A helical glutamine stands out in the site that this nanobody covers on a SirA family protein from Sulfolobaceae: in the starting model, two binder side chains hydrogen-bond to it and two more pack against it. Beside it lies a largely hydrophobic helical surface bordered by loops. The structures and all effects on binding come from a model that predicts complexes and assesses their interfaces, and none is measured.

Target sequence: MSEEVDLTKQSGGCGANSPAVTLMKTWLEKGGNRNIKVVATPGVQVDQVEMWVAAMSEQGVKLIEKKIEDGKVVFTISLP

Starting nanobody: QVQLQESGGGLVQPGGSLRLSCAASGFTYSLELMSWVRQAPGEGREWVSSIVALPGGTNYADSVKGRFTIARDNVKNTLYLLMDSLKSDDTAVYYCAKVELDLAYGELHQYWGQGTQVTVSS

Computed backbone of the complex, before any changes:
Amino acid sequence: MSEEVDLTKQSGGCGANSPAVTLMKTWLEKGGNRNIKVVATPGVQVDQVEMWVAAMSEQGVKLIEKKIEDGKVVFTISLP
Amino acid sequence: QVQLQESGGGLVQPGGSLRLSCAASGFTYSLELMSWVRQAPGEGREWVSSIVALPGGTNYADSVKGRFTIARDNVKNTLYLLMDSLKSDDTAVYYCAKVELDLAYGELHQYWGQGTQVTVSS
């Protein structure tokens, strides 16, 4: 079962715990060598996820898939 | 603040070995990742290996698995890359990198060394 990070809920959407911080914590605290699913609201959250992936691309993070489901954006991201 | 200095590169024959070192200075916050990234002439940067402070917290690109080993000496604050069974395709400038998450400000910081040249001559 792949891990899902739902930024539209408490863990991923609050102020100082931005999408970028949440994703970085997920990677560094729980480890890599896996794909994760990230659920985000269109707008700022989506922008922050995409910016984080671009910033971490030289560290091996890859965007595998981006799709829209029920008015939300679901990313599949490879964490090395 | 954070400074990274690589060393240990050089010229080696195919099948040979090298150990790269990356001396780090400055403080590490609670969450960090250190990595090796290489760049061959005329190509983009290629991620090689990363280490986080977790059990099983090492990972490798498929192209180097089983041949390269990443390790960190926390006493010396030094990152290593042990490279065995070197091939001509491993020729590149090897960079040490560090990514820190500053929990107090919610900021990501990324630091790079100057690189060390590894040449595997056939």
């Amino acid at each position: 079962m792949s891990e899902e990070v739902d930024l539209t809920k408490q863990s991923g959407g609050c102020g100082a715990n931005s999408p970028a911080v949440t994703l970085m914590k997920t990677w560094l605290e729980k480890g890599g060598n896996r794909n994760i699913k990230v659920v985000a609201t269109p707008g700022v959250q989506v922008d922050q996820v995409e910016m984080w992936v671009a910033a971490m691309s030289e560290q091996g993070v890859k965007l595998i898939e981006k799709k829209i489901e029920d008015g939300k954006v679901v990313f599949t991201i490879s964490l090395p | 603040q954070v400074q990274l200095q690589e060393s240990g590169g050089g010229l080696v024959q195919p099948g040979g070995s090298l150990r790269l070192s990356c001396a780090a200075s400055g403080f590490t916050y609670s969450l960090e990742l250190m990595s090796w990234v290489r760049q061959a002439p005329g190509e983009g940067r290629e991620w090689v290996s990363s280490i986080v402070a977790l059990p099983g917290g090492t990972n490798y690109a498929d192209s180097v698995k089983g041949r390269f080993t990443i390790a960190r000496d926390n006493v010396k604050n030094t990152l290593y890359l042990l490279m065995d069974s070197l091939k001509s395709d491993d020729t590149a400038v090897y960079y040490c990198a560090k990514v820190e998450l500053d929990l107090a400000y919610g900021e990501l910081h990324q630091y790079w060394g100057q690189g060390t040249q590894v040449t595997v001559s056939s």

Residues are numbered sequentially along each chain, without an antibody numbering scheme. Each variant carries one binder mutation and is compared with the parent sequence, the best design up to that point.

## Asn59 to Ser

Mutating Asn59 to Ser in CDR2 is predicted to destabilize the complex severely. The asparagine rests against the target's Asn33 and Pro80, whereas the variant cannot be placed on the target with confidence. Serine may be too short to reach these residues, and Asn59 is retained.

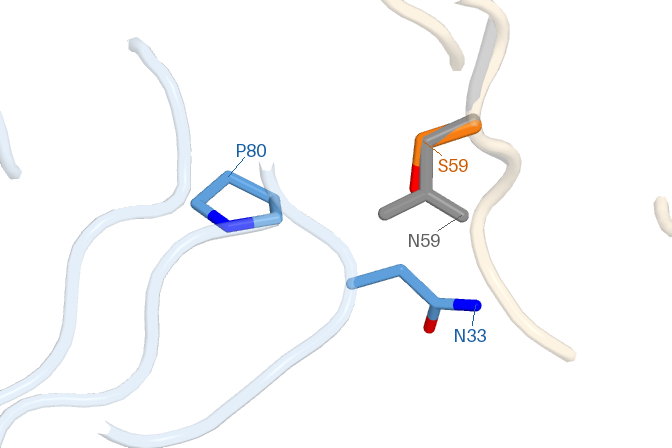
Asn59 (gray) to Ser (orange) beside target Asn33 and Pro80 (blue), with the variant superimposed on the parent's pose. In every panel, a dashed line is a polar contact in that particular model; the text counts only contacts that most of the models share.

## Leu54 to Trp

Changing Leu54 to Trp in CDR2 leaves predicted stability about the same. Leucine only grazes the target from Leu28 to Gly31, and tryptophan makes no consistent contact. The large ring apparently finds nowhere to settle, and the parent sequence stands.

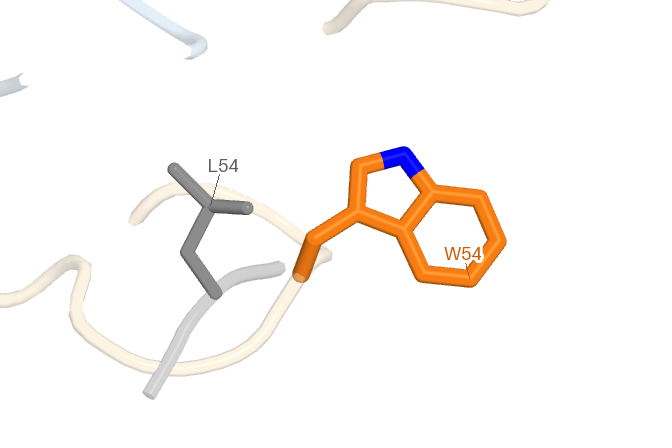
Leu54 to Trp, with the parent overlaid on the variant's pose and no target residue near enough to draw.

## Val99 to Met

In CDR3, Val99 to Met is predicted to destabilize the complex. Valine sits among the target's Met24, Met56 and Gln59, but with methionine the binding pose is uncertain. The space probably suits a compact, branched side chain better than a long one, so valine stays.

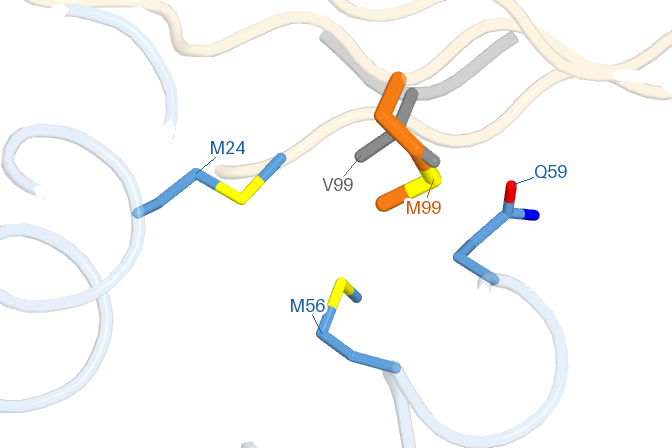
Val99 to Met, with target Met24, Met56 and Gln59.

## Val52 to Ile

Val52 to Ile, in CDR2, is predicted to stabilize the complex and enters the parent sequence. Valine scarcely reaches the target's Leu28, while isoleucine packs against it. The extra carbon plausibly fills space at the interface while keeping the position hydrophobic.

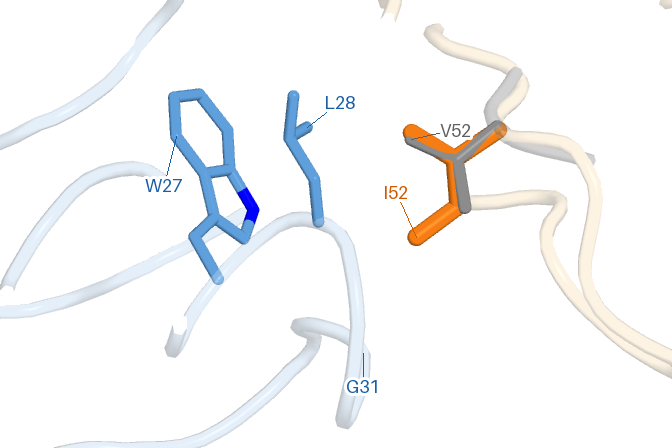
Val52 to Ile, with target Trp27, Leu28 and Gly31.

## Glu32 to Tyr

The CDR1 mutation Glu32 to Tyr is predicted to stabilize the complex and is carried forward with Ile52. Both side chains merely brush the target's Leu28, so the contacts do not explain the gain. Removing a negative charge near a hydrophobic surface is one possible cause.

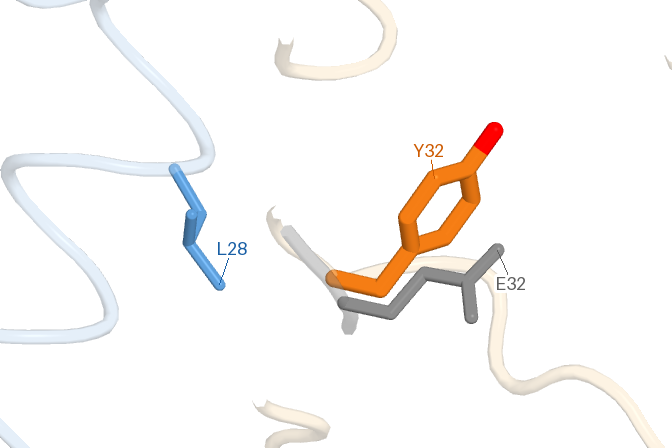
Glu32 to Tyr, with target Leu28.

## Leu101 to Met

Mutating Leu101 to Met in CDR3 has little effect on computed stability. Leucine covers the target's Val21, Met24 and Lys25, and methionine exchanges Lys25 for Ala20. Nearby, binder Leu108 gains contact with target Met56, while binder Val99 loses target Met24. These shifts seem to cancel, and leucine is kept.

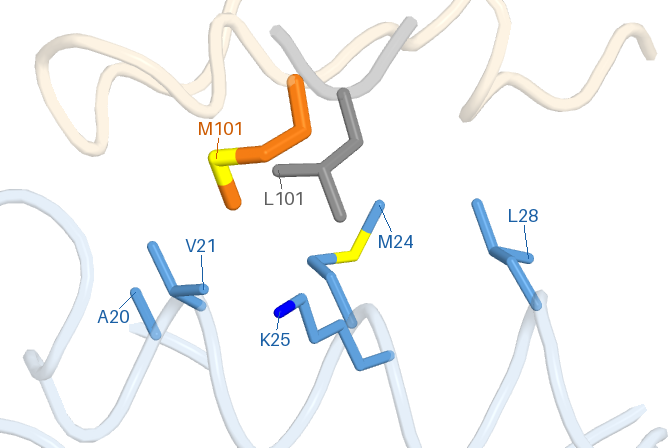
Leu101 to Met, with target Ala20, Val21, Met24, Lys25 and Leu28.

## Gly106 to Trp

Gly106 to Trp, also in CDR3, is predicted neither to stabilize nor to destabilize the complex. Tryptophan lies against the target's Gly15, Ala16 and Val21, which glycine hardly reaches, but binder Leu103 loses its contact with target Lys25. The new packing may be offset by an adjustment of the loop, and the mutation is not adopted.

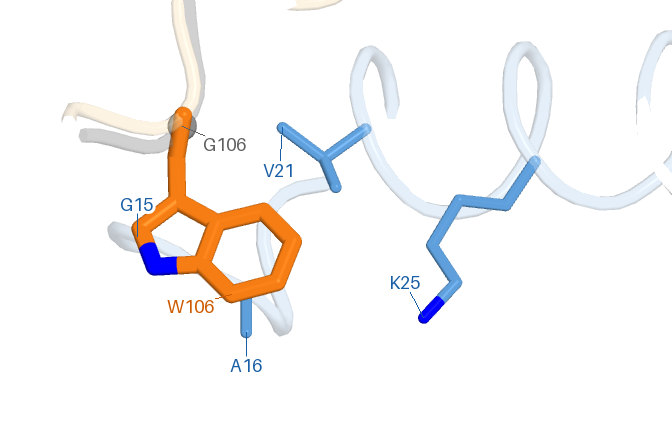
Gly106 to Trp, with target Gly15, Ala16, Val21 and Lys25.

## Leu108 to Tyr

Changing Leu108 to Tyr in CDR3 is predicted to stabilize the complex. Leucine contacts only Met24 on the target, whereas tyrosine also reaches Ala20, Trp52 and Met56. Its broad ring probably suits this patch, since aromatic groups pack well against both methionine and tryptophan. Tyr108 joins Tyr32 and Ile52 in the parent sequence.

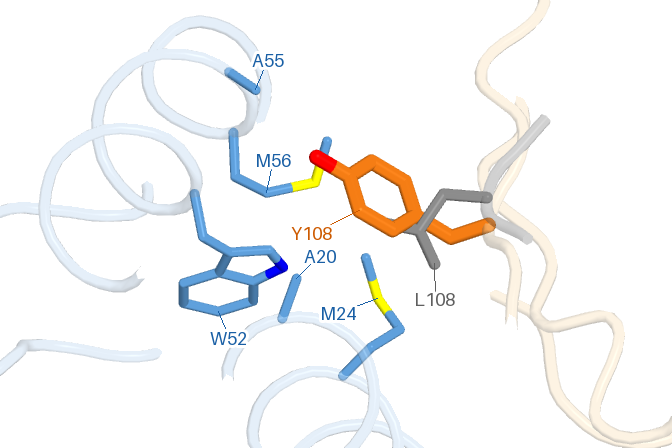
Leu108 to Tyr, with target Ala20, Met24, Trp52, Ala55 and Met56.

## Ser35 to Asp

In CDR1, Ser35 to Asp is predicted to destabilize the complex greatly. Serine hydrogen-bonds to the target's central glutamine, Gln59, and the aspartate variant yields no reliable pose. A larger, charged group would likely be costly to bury here, and serine is retained.

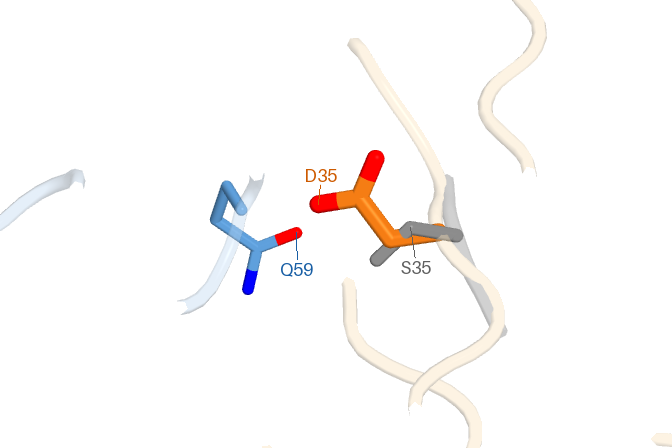
Ser35 to Asp beside target Gln59, with the variant superimposed on the parent's pose.

## Leu103 to Ile

The CDR3 mutation Leu103 to Ile is neutral in the prediction and is not carried forward. Leucine leans on the target's Lys25, while isoleucine only skims its Ala16 and Glu29. This contact with Lys25 therefore appears to contribute little.

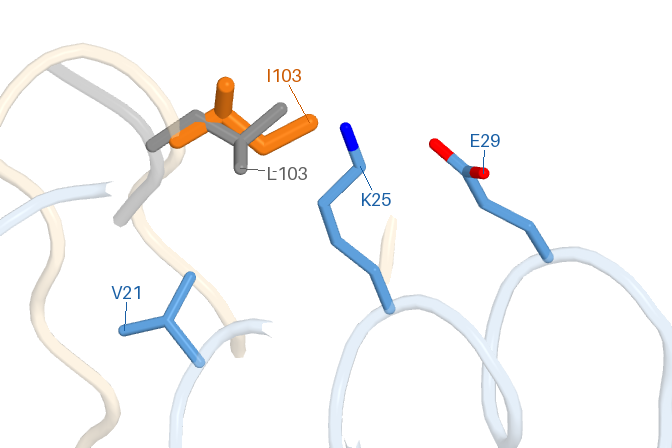
Leu103 to Ile, with target Val21, Lys25 and Glu29.

## Leu54 to Lys

With Leu54 to Lys, modelled stability is essentially unchanged. In the current parent, leucine lies against the target's Glu29 and Lys30, and lysine keeps only the Glu29 contact. No salt bridge appears despite the opposite charges, and leucine remains.

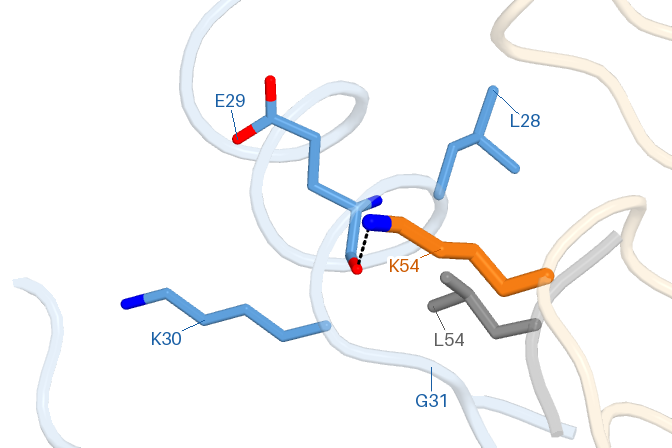
Leu54 to Lys, with target Leu28, Glu29, Lys30 and Gly31.

## Ile52 to Leu

Ile52 to Leu gives a complex predicted to be about as stable as the parent's. Isoleucine now touches both Leu28 and Gly31 of the target, and leucine keeps only Gly31. The earlier gain over valine may thus reflect hydrophobic bulk more than the Leu28 contact itself. Isoleucine is kept.

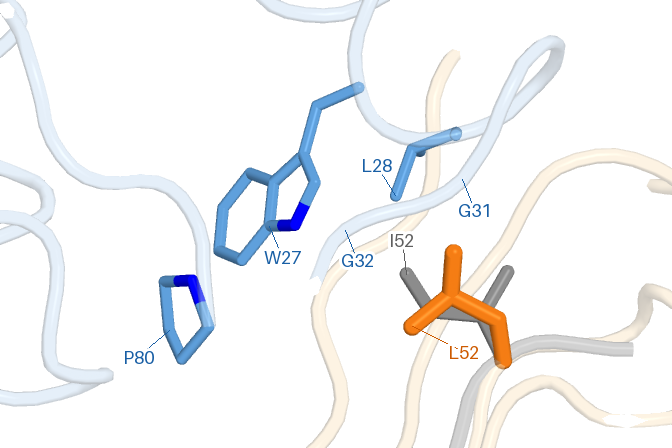
Ile52 to Leu, with target Trp27, Leu28, Gly31, Gly32 and Pro80.

## Tyr108 to Lys

Mutating Tyr108 to Lys is predicted to destabilize the complex sharply. Lysine retains the target's Met56 but gives up Ala20, Met24 and Trp52, and binder Gln110 loses its hydrogen bond to target Gln59. A slender, charged chain seems a poor substitute for a ring on this nonpolar patch, so tyrosine stays.

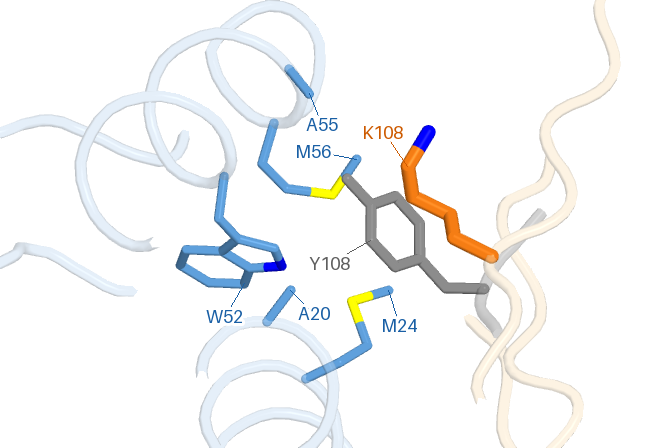
Tyr108 to Lys, with target Ala20, Met24, Trp52, Ala55 and Met56.

## Leu31 to His

In CDR1, Leu31 to His makes no appreciable difference to predicted stability. Histidine preserves the packing against the target's Leu28 and Glu29 and adds a hydrogen bond to Glu29, but binder Leu54 loses contact with target Glu29 and Lys30. Gain and loss may balance, and the parent sequence is unchanged.

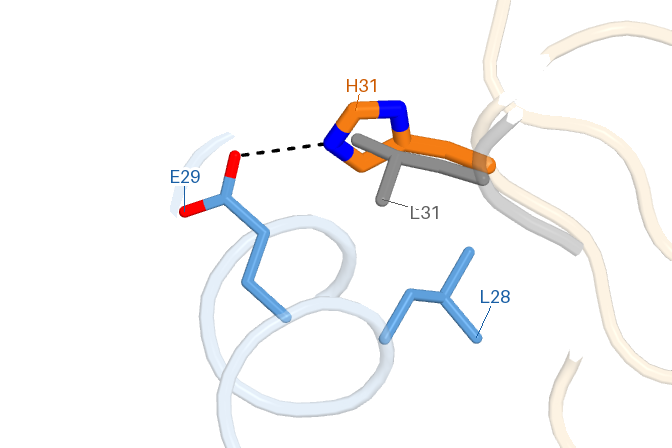
Leu31 to His, with target Leu28 and Glu29.

## Gln110 to Gly

Gln110 to Gly, in CDR3, is predicted to destabilize the complex strongly. Glycine lacks the side chain that hydrogen-bonds to the target's Gln59, and the model finds no dependable binding arrangement. Both the missing bond and a more flexible loop could contribute. Glutamine is retained.

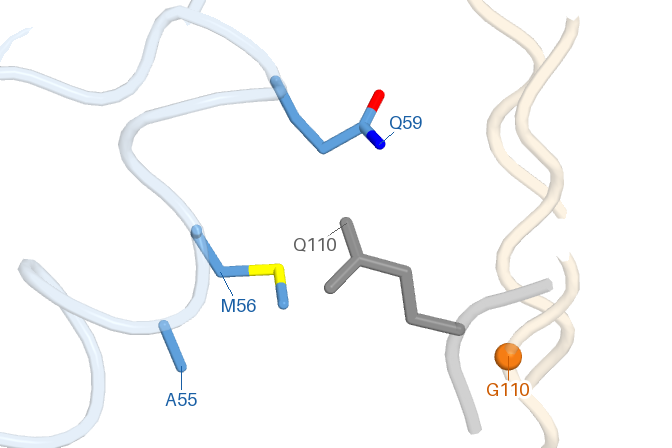
Gln110 to Gly near target Ala55, Met56 and Gln59, with the variant superimposed on the parent's pose.

## Leu54 to Arg

Changing Leu54 to Arg leaves computed stability level with the parent's and is not adopted. Where leucine contacts the target's Glu29 and Lys30, arginine hydrogen-bonds to the Glu29 backbone and lies along Lys30 and Gly31. Since tryptophan and lysine are also neutral, this position seems peripheral.

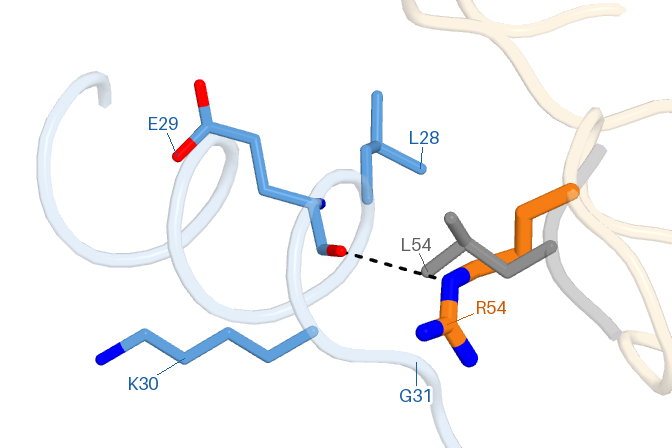
Leu54 to Arg, with target Leu28, Glu29, Lys30 and Gly31.

## The design and its interface

The best design combines Glu32 to Tyr, Val52 to Ile and Leu108 to Tyr. Its interface is modelled with confidence, and the complex is predicted to be far more stable than the starting one.

Final nanobody: QVQLQESGGGLVQPGGSLRLSCAASGFTYSLYLMSWVRQAPGEGREWVSSIIALPGGTNYADSVKGRFTIARDNVKNTLYLLMDSLKSDDTAVYYCAKVELDLAYGEYHQYWGQGTQVTVSS

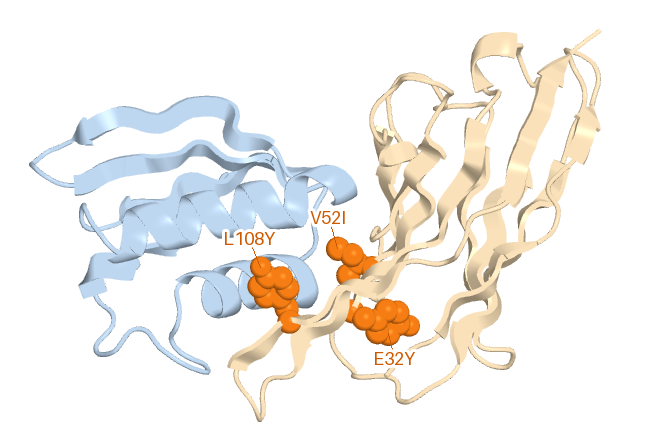
The final complex, with the target pale blue, the binder pale orange and the side chains that differ from the start as orange spheres.

The predictions favor a binder that gives the target's Gln59 uncharged hydrogen-bonding partners, Ser35 and Gln110, and covers the patch around target Met24 and Met56 with a compact Val99 and an aromatic Tyr108. They also favor asparagine at binder position 59, isoleucine or leucine at 52, and tyrosine over glutamate at 32. Binder Leu33, Trp47 and Trp112 add packing, and binder Arg45 forms a salt bridge with target Glu58, although no variant tests these four.

Binder positions 31, 54, 101, 103 and 106 tolerate the substitutions examined, but new contacts there bring no predicted benefit. The changes that the predictions argue against are aspartate at 35, lysine at 108, the longer methionine at 99, and truncation of the binder's Asn59 or Gln110.